User: The target is a DUF3019 domain-containing protein from Pseudoalteromonas: MNKYKYILMLLPLTAFAEPSELPFTLQPDQCVALEQGQSCFIDIKVKWQTKTKGDYCLFVDEVKTQCWQATKIGLWENELEMKTDVAFSLKDSKHQMIYSGKVQYAWIYKKRKNKAVRWRMF

The starting binder is a nanobody: QLQLVESGGGLVQPGGSLRLSCEASGFTFALSALGWYRQAPGKQRELVAFITRVLNIKYADSVKGRFTISRDNAKNTVYLQMNSLRPEDTAIYYCAKIRSRPTTYDESAVDYWGKGTPVTVSS

Co-folded model of the target and the binder:
């Protein structure tokens, strides 16, 4: 008759993980144009952090864009026009690549290349 | 500090050529749209040509086929090659940084102006 001595422990709801603490983030990481070949614009936010205080530079399509001295964290924001994927990299003072990533260019409709009459051979 | 420094202007005879250069600093050149504008005496500044980050290029109708805009992102420099020059091309030529997402490319689209370089086409 002691089958009902059951203590309900209310477990707390598991907290969802904190927003990403990733060492290198690109937000957004995609730009979608309506038609292939159209310019696509985003307001890109780049966040990075390293374990070691140092001098670091952000490169956009291999062009040095922003540098930080004597730090291990950085934020860079800009408007970005795209018609192809855009590569981002963080390099240290020895020009070693620390992080890399890209913003993807995508489209919904493929661009039409010609207006000639089309027909198929049977 | 943002700077746009033009060079290459001068006196040239009709039919001659000049190459203008504009060296930029203090902003992310490779991500910006750049333009050349000109102002003749007594007139408003007008677009000559622009070039965007993705190499969309446009020319004023009066210079199409004679002028060529180009950019070198490694040198932070935008160029204007001016061929077959005419007396009506006489003006002060300005390098300009164009704002993001412009709806027009008249002078209202410009964030920053260079000091200008004079071009005189005269016999």
């Amino acid at each position: 008759m002691n089958k009902y001595k059951y203590i309900l422990m209310l477990l707390p709801l598991t907290a969802f993980a904190e927003p990403s603490e990733l060492p290198f983030t690109l937000q957004p990481d995609q730009c979608v144009a309506l038609e292939q070949g159209q310019s696509c614009f985003i307001d890109i936010k780049v966040k990075w952090q390293t374990k070691t205080k140092g001098d670091y530079c952000l490169f956009v399509d291999e062009v040095k864009t922003q540098c930080w001295q004597a730090t291990k964290i950085g934020l860079w924001e800009n408007e970005l026009e795209m018609k192809t994927d855009v590569a981002f990299s963080l390099k240290d003072s020895k020009h070693q690549m620390i992080y890399s990533g890209k913003v993807q260019y995508a489209w919904i409709y493929k661009k039409r290349k010609n207006k000639a009459v089309r027909w198929r051979m049977f | 500090q943002l700077q746009l420094v033009e060079s290459g202007g001068g006196l040239v005879q009709p039919g001659g050529s000049l190459r203008l250069s504009c060296e930029a600093s203090g902003f992310t050149f490779a991500l910006s749209a750049l333009g050349w504008y000109r102002q003749a005496p007594g007139k408003q500044r007008e677009l000559v040509a622009f070039i965007t980050r993705v190499l969309n290029i446009k020319y004023a109708d009066s210079v199409k086929g004679r002028f060529t805009i180009s950019r070198d992102n490694a040198k932070n420099t935008v160029y204007l090659q001016m061929n077959s020059l005419r007396p009506e091309d006489t003006a002060i030529y300005y390098c300009a940084k164009i704002r993001s997402r412009p709806t027009t490319y008249d002078e209202s689209a410009v964030d920053y102006w260079g000091k200008g370089t004079p071009v005189t086409v005269s016999s």

Where do they meet?

Advisor: The nanobody sits mainly against target strands. In its CDR1 loop, Thr28 and Ala30 rest on target Thr65 and Val63, and Leu31 on Trp76 and Asn78. CDR2 lies along target Leu80 to Lys83 and reaches Asp61, while CDR3 meets Phe41, Asp43 and Glu79. Numbering is sequential along each chain, with no antibody scheme. All structures and outcomes here are computed predictions, untested by experiment.

User: What does T52R/R53Y/S100N do?

Advisor: It is predicted to be strongly deleterious. In the starting CDR2, Thr52 grazes target Glu81, while Arg53 forms a salt bridge with Asp61, lies against Leu80 and hydrogen-bonds to the Glu81 backbone. Ser100 in CDR3 hydrogen-bonds to target Glu79. The variant cannot be placed reliably. Losing the salt bridge may matter, but the changes cannot be separated.

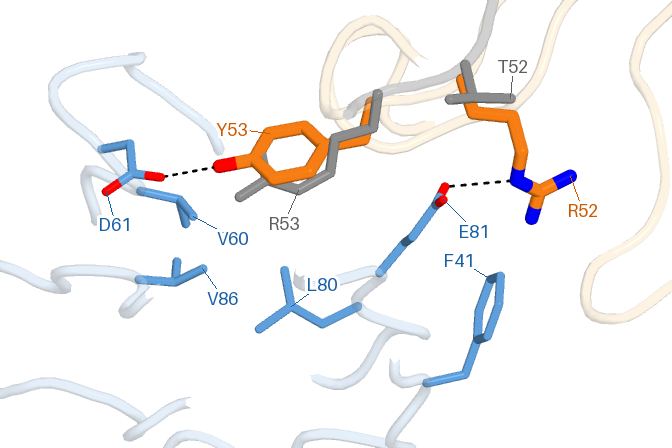
R53Y and T52R, with old side chains in gray, new ones in orange and target residues, including Asp61, Leu80 and Glu81, in blue. Each close-up shows one of several predicted models, with close polar atoms joined by dashes; the text counts only contacts that most of the models share.

User: And L31S/T52K/R53N?

Advisor: This variant also falls far below the start in silico, with no dependable pose. Serine offers little of the nonpolar surface that binder Leu31 sets against target Trp76, and asparagine lacks the reach and charge of Arg53. Either loss, or the long lysine at 52, could be responsible.

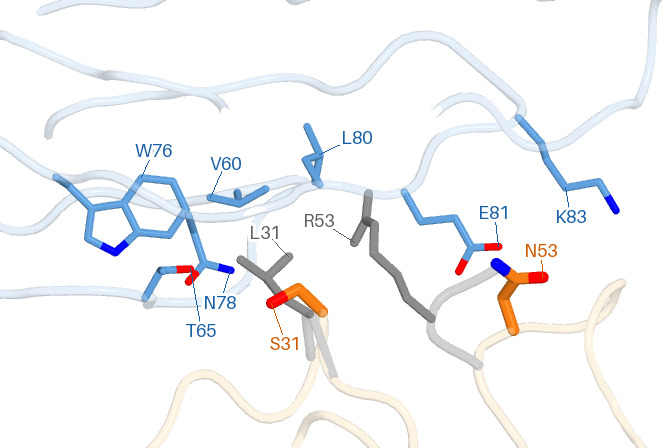
R53N and L31S laid onto the earlier design's pose, near target Trp76, Asn78, Leu80 and Glu81.

User: How does L31W fare alone?

Advisor: It underperforms the start in silico. Leucine fits against target Trp76 and Asn78, whereas with tryptophan the nanobody's placement becomes uncertain. The side chain is still hydrophobic, so its size or shape may be the difficulty.

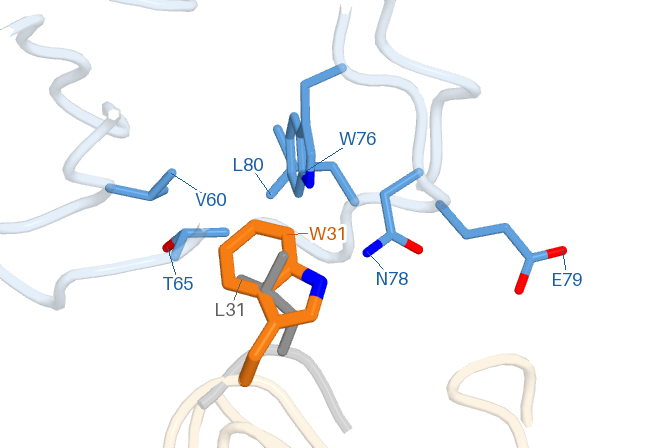
L31W beside target Val60, Trp76 and Asn78.

User: What about T52S?

Advisor: The change is predicted to be beneficial, and this variant becomes the best design so far. Where threonine only brushes target Glu81, serine hydrogen-bonds to it. Both carry a hydroxyl, so removing threonine's methyl group plausibly lets that hydroxyl turn toward the glutamate.

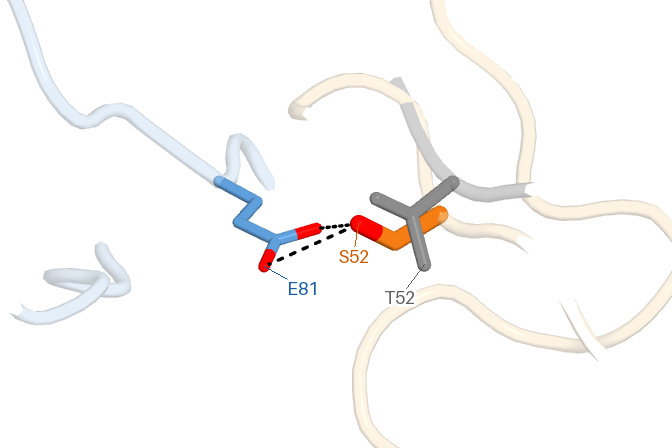
T52S beside target Glu81.

User: With Ser52 kept, what does S100R do?

Advisor: In silico it underperforms the best design so far. In that design, binder Ser100 rests against target Glu79, and arginine does the same without gaining a salt bridge. The contacts do not explain the decline, but they show that neighbouring opposite charges need not pair.

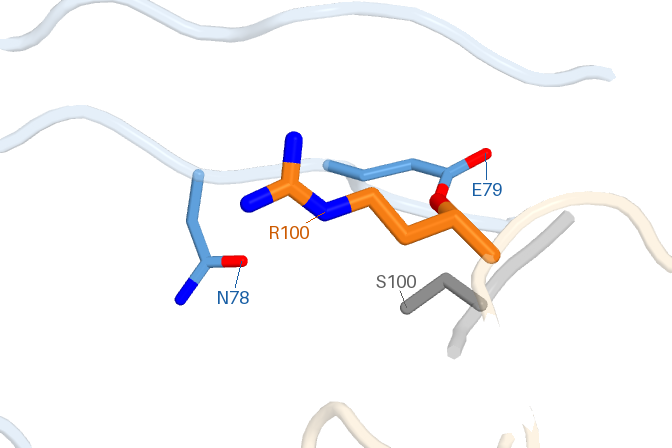
S100R beside target Asn78 and Glu79.

User: How about S52G/R53K/S100D?

Advisor: The prediction is strongly deleterious, and no reliable pose emerges. Glycine removes the hydroxyl that bonds to target Glu81. Lysine keeps the charge of binder Arg53 but lacks its broad hydrogen-bonding end group, and aspartate brings negative charge near target Glu79. Any of these could contribute.

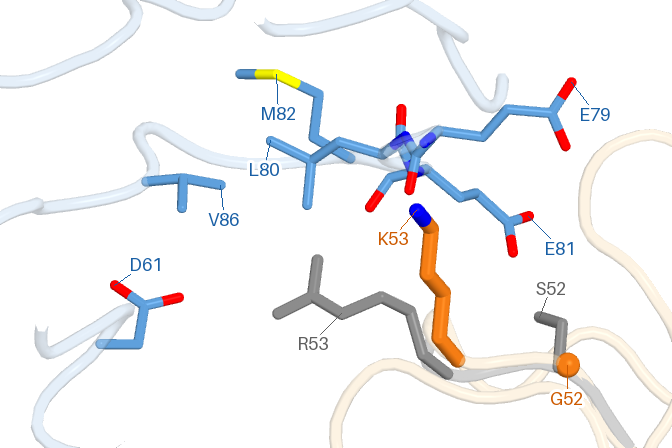
R53K and S52G laid onto the earlier design's pose, near target Asp61, Leu80 and Glu81.

User: What happens with V54I?

Advisor: It is predicted to be deleterious. Val54 in CDR2 nestles against target Glu81, Met82 and Lys83, while isoleucine keeps Glu81 and Lys83 but loses Met82. A larger side chain making less contact suggests that extra bulk fits poorly here.

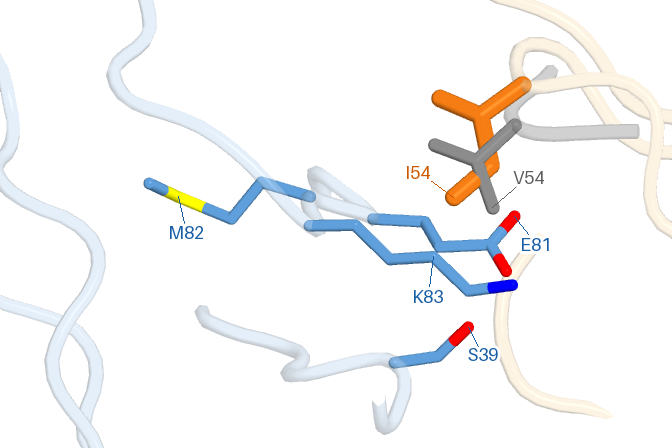
V54I beside target Glu81, Met82 and Lys83.

User: And S52F?

Advisor: This variant underperforms by a wide margin in silico. Phenylalanine cannot supply serine's hydrogen bond to target Glu81, and its ring probably crowds the space beside that charged residue. The placement is too uncertain to assign new contacts.

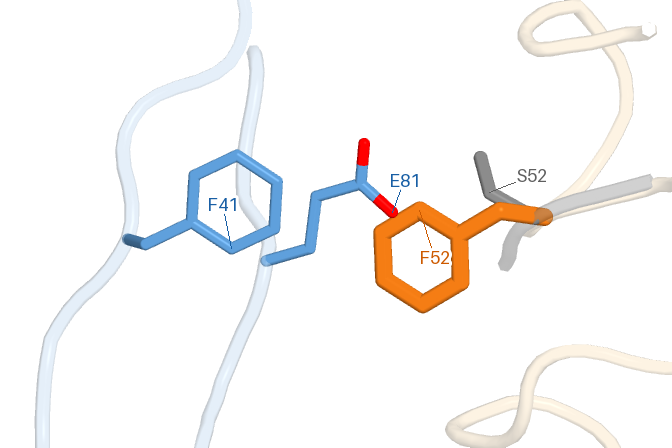
S52F laid onto the earlier design's pose, near target Phe41 and Glu81.

User: What does V54G/N56T/S100P do?

Advisor: It outperforms the T52S design in silico and becomes the best design so far. Valine's packing gives way to hydrogen bonds from the Gly54 backbone to target Glu81 and Lys83, and the backbone of binder Arg53 gains a bond to Glu81. Binder Asn56 bonds to target Ser39, Glu81 and Lys83 in the T52S design, and Thr56 retains only Lys83. Pro100 rests on target Glu79, as serine does.

Glycine may let CDR2 lie closer to the target's main chain, although no variant isolates its effect. All three changes carry forward with Ser52.

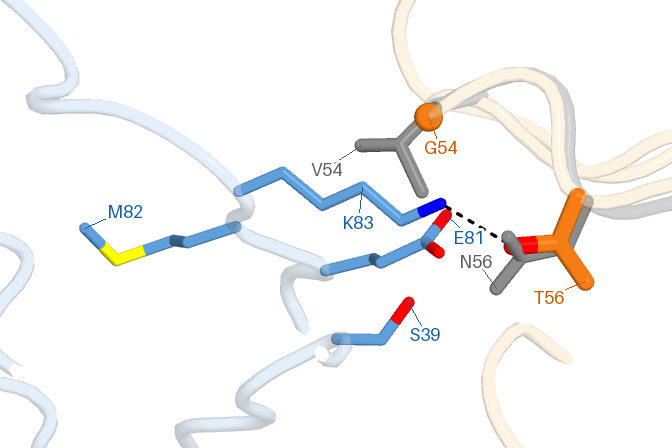
V54G and N56T beside target Ser39, Glu81, Met82 and Lys83.

User: On that background, how does S52Y fare?

Advisor: It is predicted to be strongly deleterious, leaving no trustworthy pose. Tyrosine has a hydroxyl, but carries it at the far end of a large ring, probably too far out to reproduce serine's bond to target Glu81. Like phenylalanine, it points to limited room at this position.

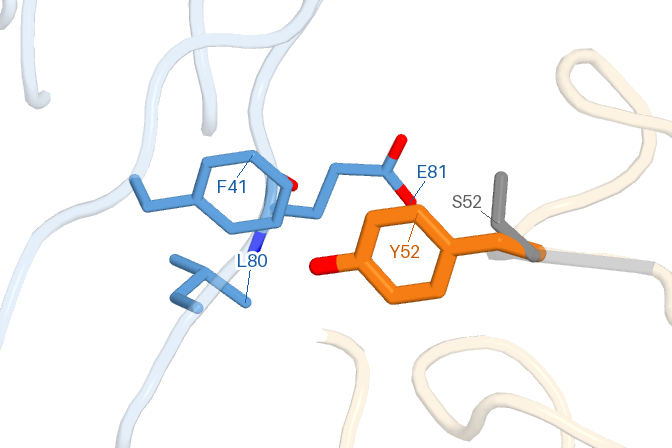
S52Y laid onto the earlier design's pose, near target Phe41, Leu80 and Glu81.

User: What about L31F/T56N/R101Y?

Advisor: In silico it greatly underperforms the best design so far. There, binder Leu31 touches target Val60 and Trp76, Thr56 bonds to Lys83, and Arg101 lies against Phe41. The variant has no dependable placement. Asparagine at 56 is tolerated in earlier designs, so the new aromatic rings are likelier causes, though neither is tested alone.

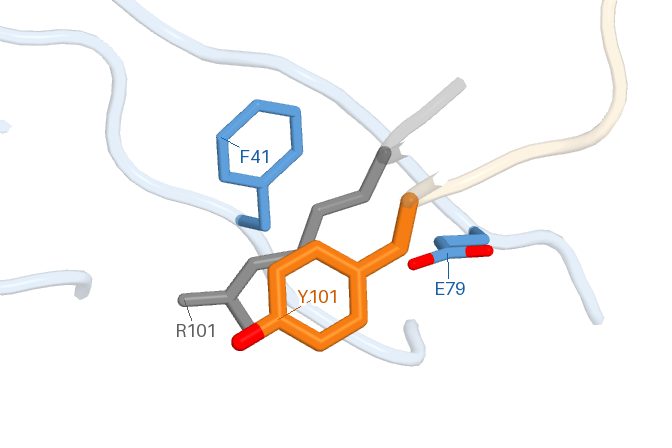
R101Y laid onto the earlier design's pose, near target Phe41 and Glu79.

User: And R53V by itself?

Advisor: A strongly deleterious effect is predicted. Valine keeps contact with target Glu81, including the bond from its own backbone. It loses arginine's salt bridge to Asp61, the packing against Leu80 and the bond to the Glu81 backbone.

The nanobody also shifts. Its Ser52 lets go of target Glu81, Leu31 moves from Val60 and Trp76 to Val86, and Thr28 picks up Val63 and a bond to the Val60 backbone. This suggests that the long, charged Arg53 anchors the whole arrangement.

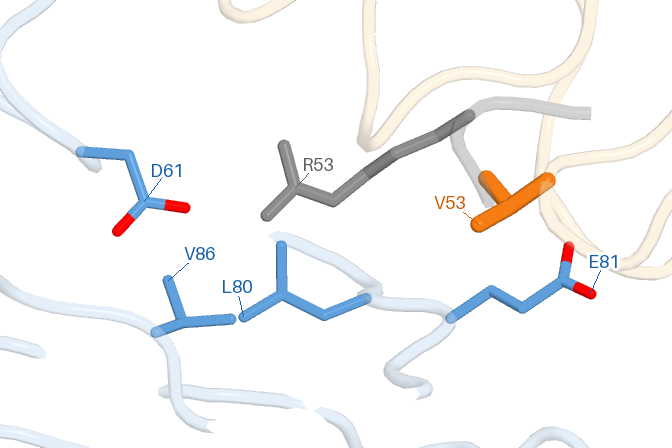
R53V beside target Asp61, Leu80, Glu81 and Val86.

User: How does S52K/G54Q/P100R compare?

Advisor: It ranks far below the best design so far in silico and cannot be positioned with confidence. Long side chains replace binder Ser52 and Gly54, which bond to target Glu81, and Pro100, which rests on Glu79. Crowding in CDR2 is plausible, but arginine at 100 is also unfavorable in the earlier S100R variant, so the cause may be shared.

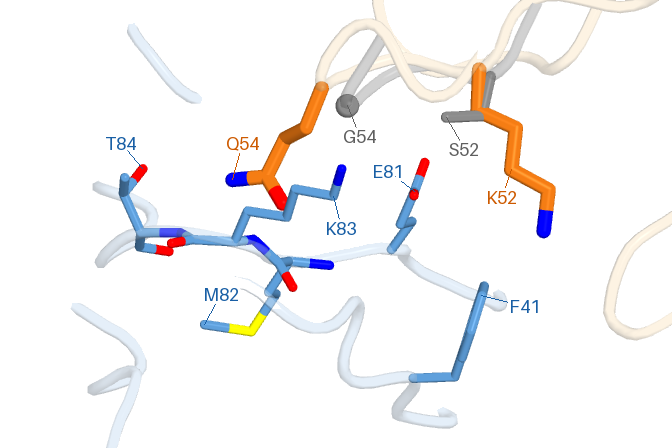
G54Q and S52K laid onto the earlier design's pose, near target Glu81, Met82 and Lys83.

User: What happens with T28H/P100I/R101N?

Advisor: This combination is predicted to be highly deleterious. Before the changes, binder Thr28 only skims target Val63, Lys64 and Thr65, while Pro100 and Arg101 lean on Glu79 and Phe41. Afterwards the pose is unresolved. Losing proline's rigidity or arginine's reach could unsettle CDR3, and the histidine may contribute too.

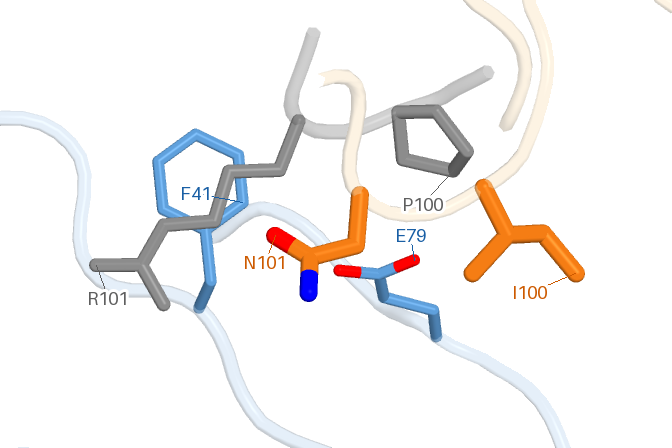
R101N and P100I laid onto the earlier design's pose, near target Phe41 and Glu79.

User: What does T28W do?

Advisor: It underperforms severely in silico. Unlike the lightly touching threonine, tryptophan lies against target Thr65, Trp76 and Asn78 and hydrogen-bonds to the Thr65 backbone. Meanwhile, binder Arg53 loses its packing on target Glu81. The ring may gain its CDR1 contacts at the expense of CDR2, though the contacts do not fully explain so large a drop.

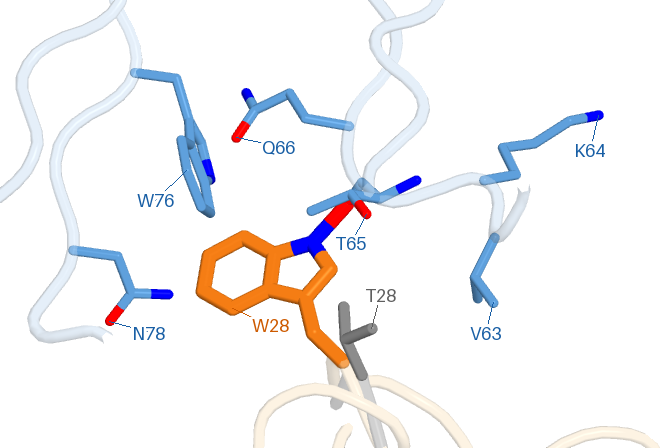
T28W beside target Val63, Thr65, Trp76 and Asn78.

User: Which design is best overall?

Advisor: The variant carrying T52S/V54G/N56T/S100P, which far outperforms the start in silico and has a moderately confident predicted interface. Its sequence is: QLQLVESGGGLVQPGGSLRLSCEASGFTFALSALGWYRQAPGKQRELVAFISRGLTIKYADSVKGRFTISRDNAKNTVYLQMNSLRPEDTAIYYCAKIRPRPTTYDESAVDYWGKGTPVTVSS

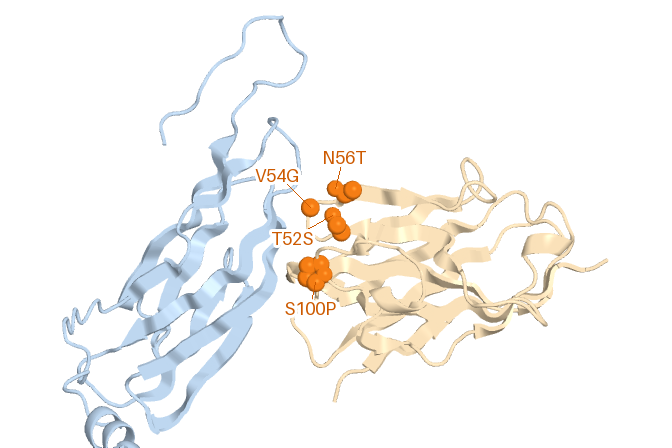
The whole final complex, with the target in pale blue, the binder in pale orange and the T52S/V54G/N56T/S100P side chains as orange spheres.

User: What does this target want from a binder?

Advisor: The predictions favor a CDR2 that fits closely along target Leu80 to Lys83. Arginine at binder position 53 is central, pairing with Asp61 while lying across Leu80 and Glu81. Position 52 does best with serine, whose small hydroxyl side chain reaches Glu81. Glycine at 54, bonding through its backbone, threonine at 56, bonding to Lys83, and proline at 100, resting on Glu79, are favored as a set.

Around that core, the modelled interface uses modest nonpolar side chains in CDR1, with Ala30 on target Val63 and Leu31 on Val60 and Trp76, plus the long Arg101 against Phe41.

The predictions disfavor aromatic rings at binder position 52, valine at 53, isoleucine at 54, arginine at 100 and tryptophan at 28 or 31. Across these variants, keeping Arg53 and making its neighbours smaller fares better than adding bulk or charge.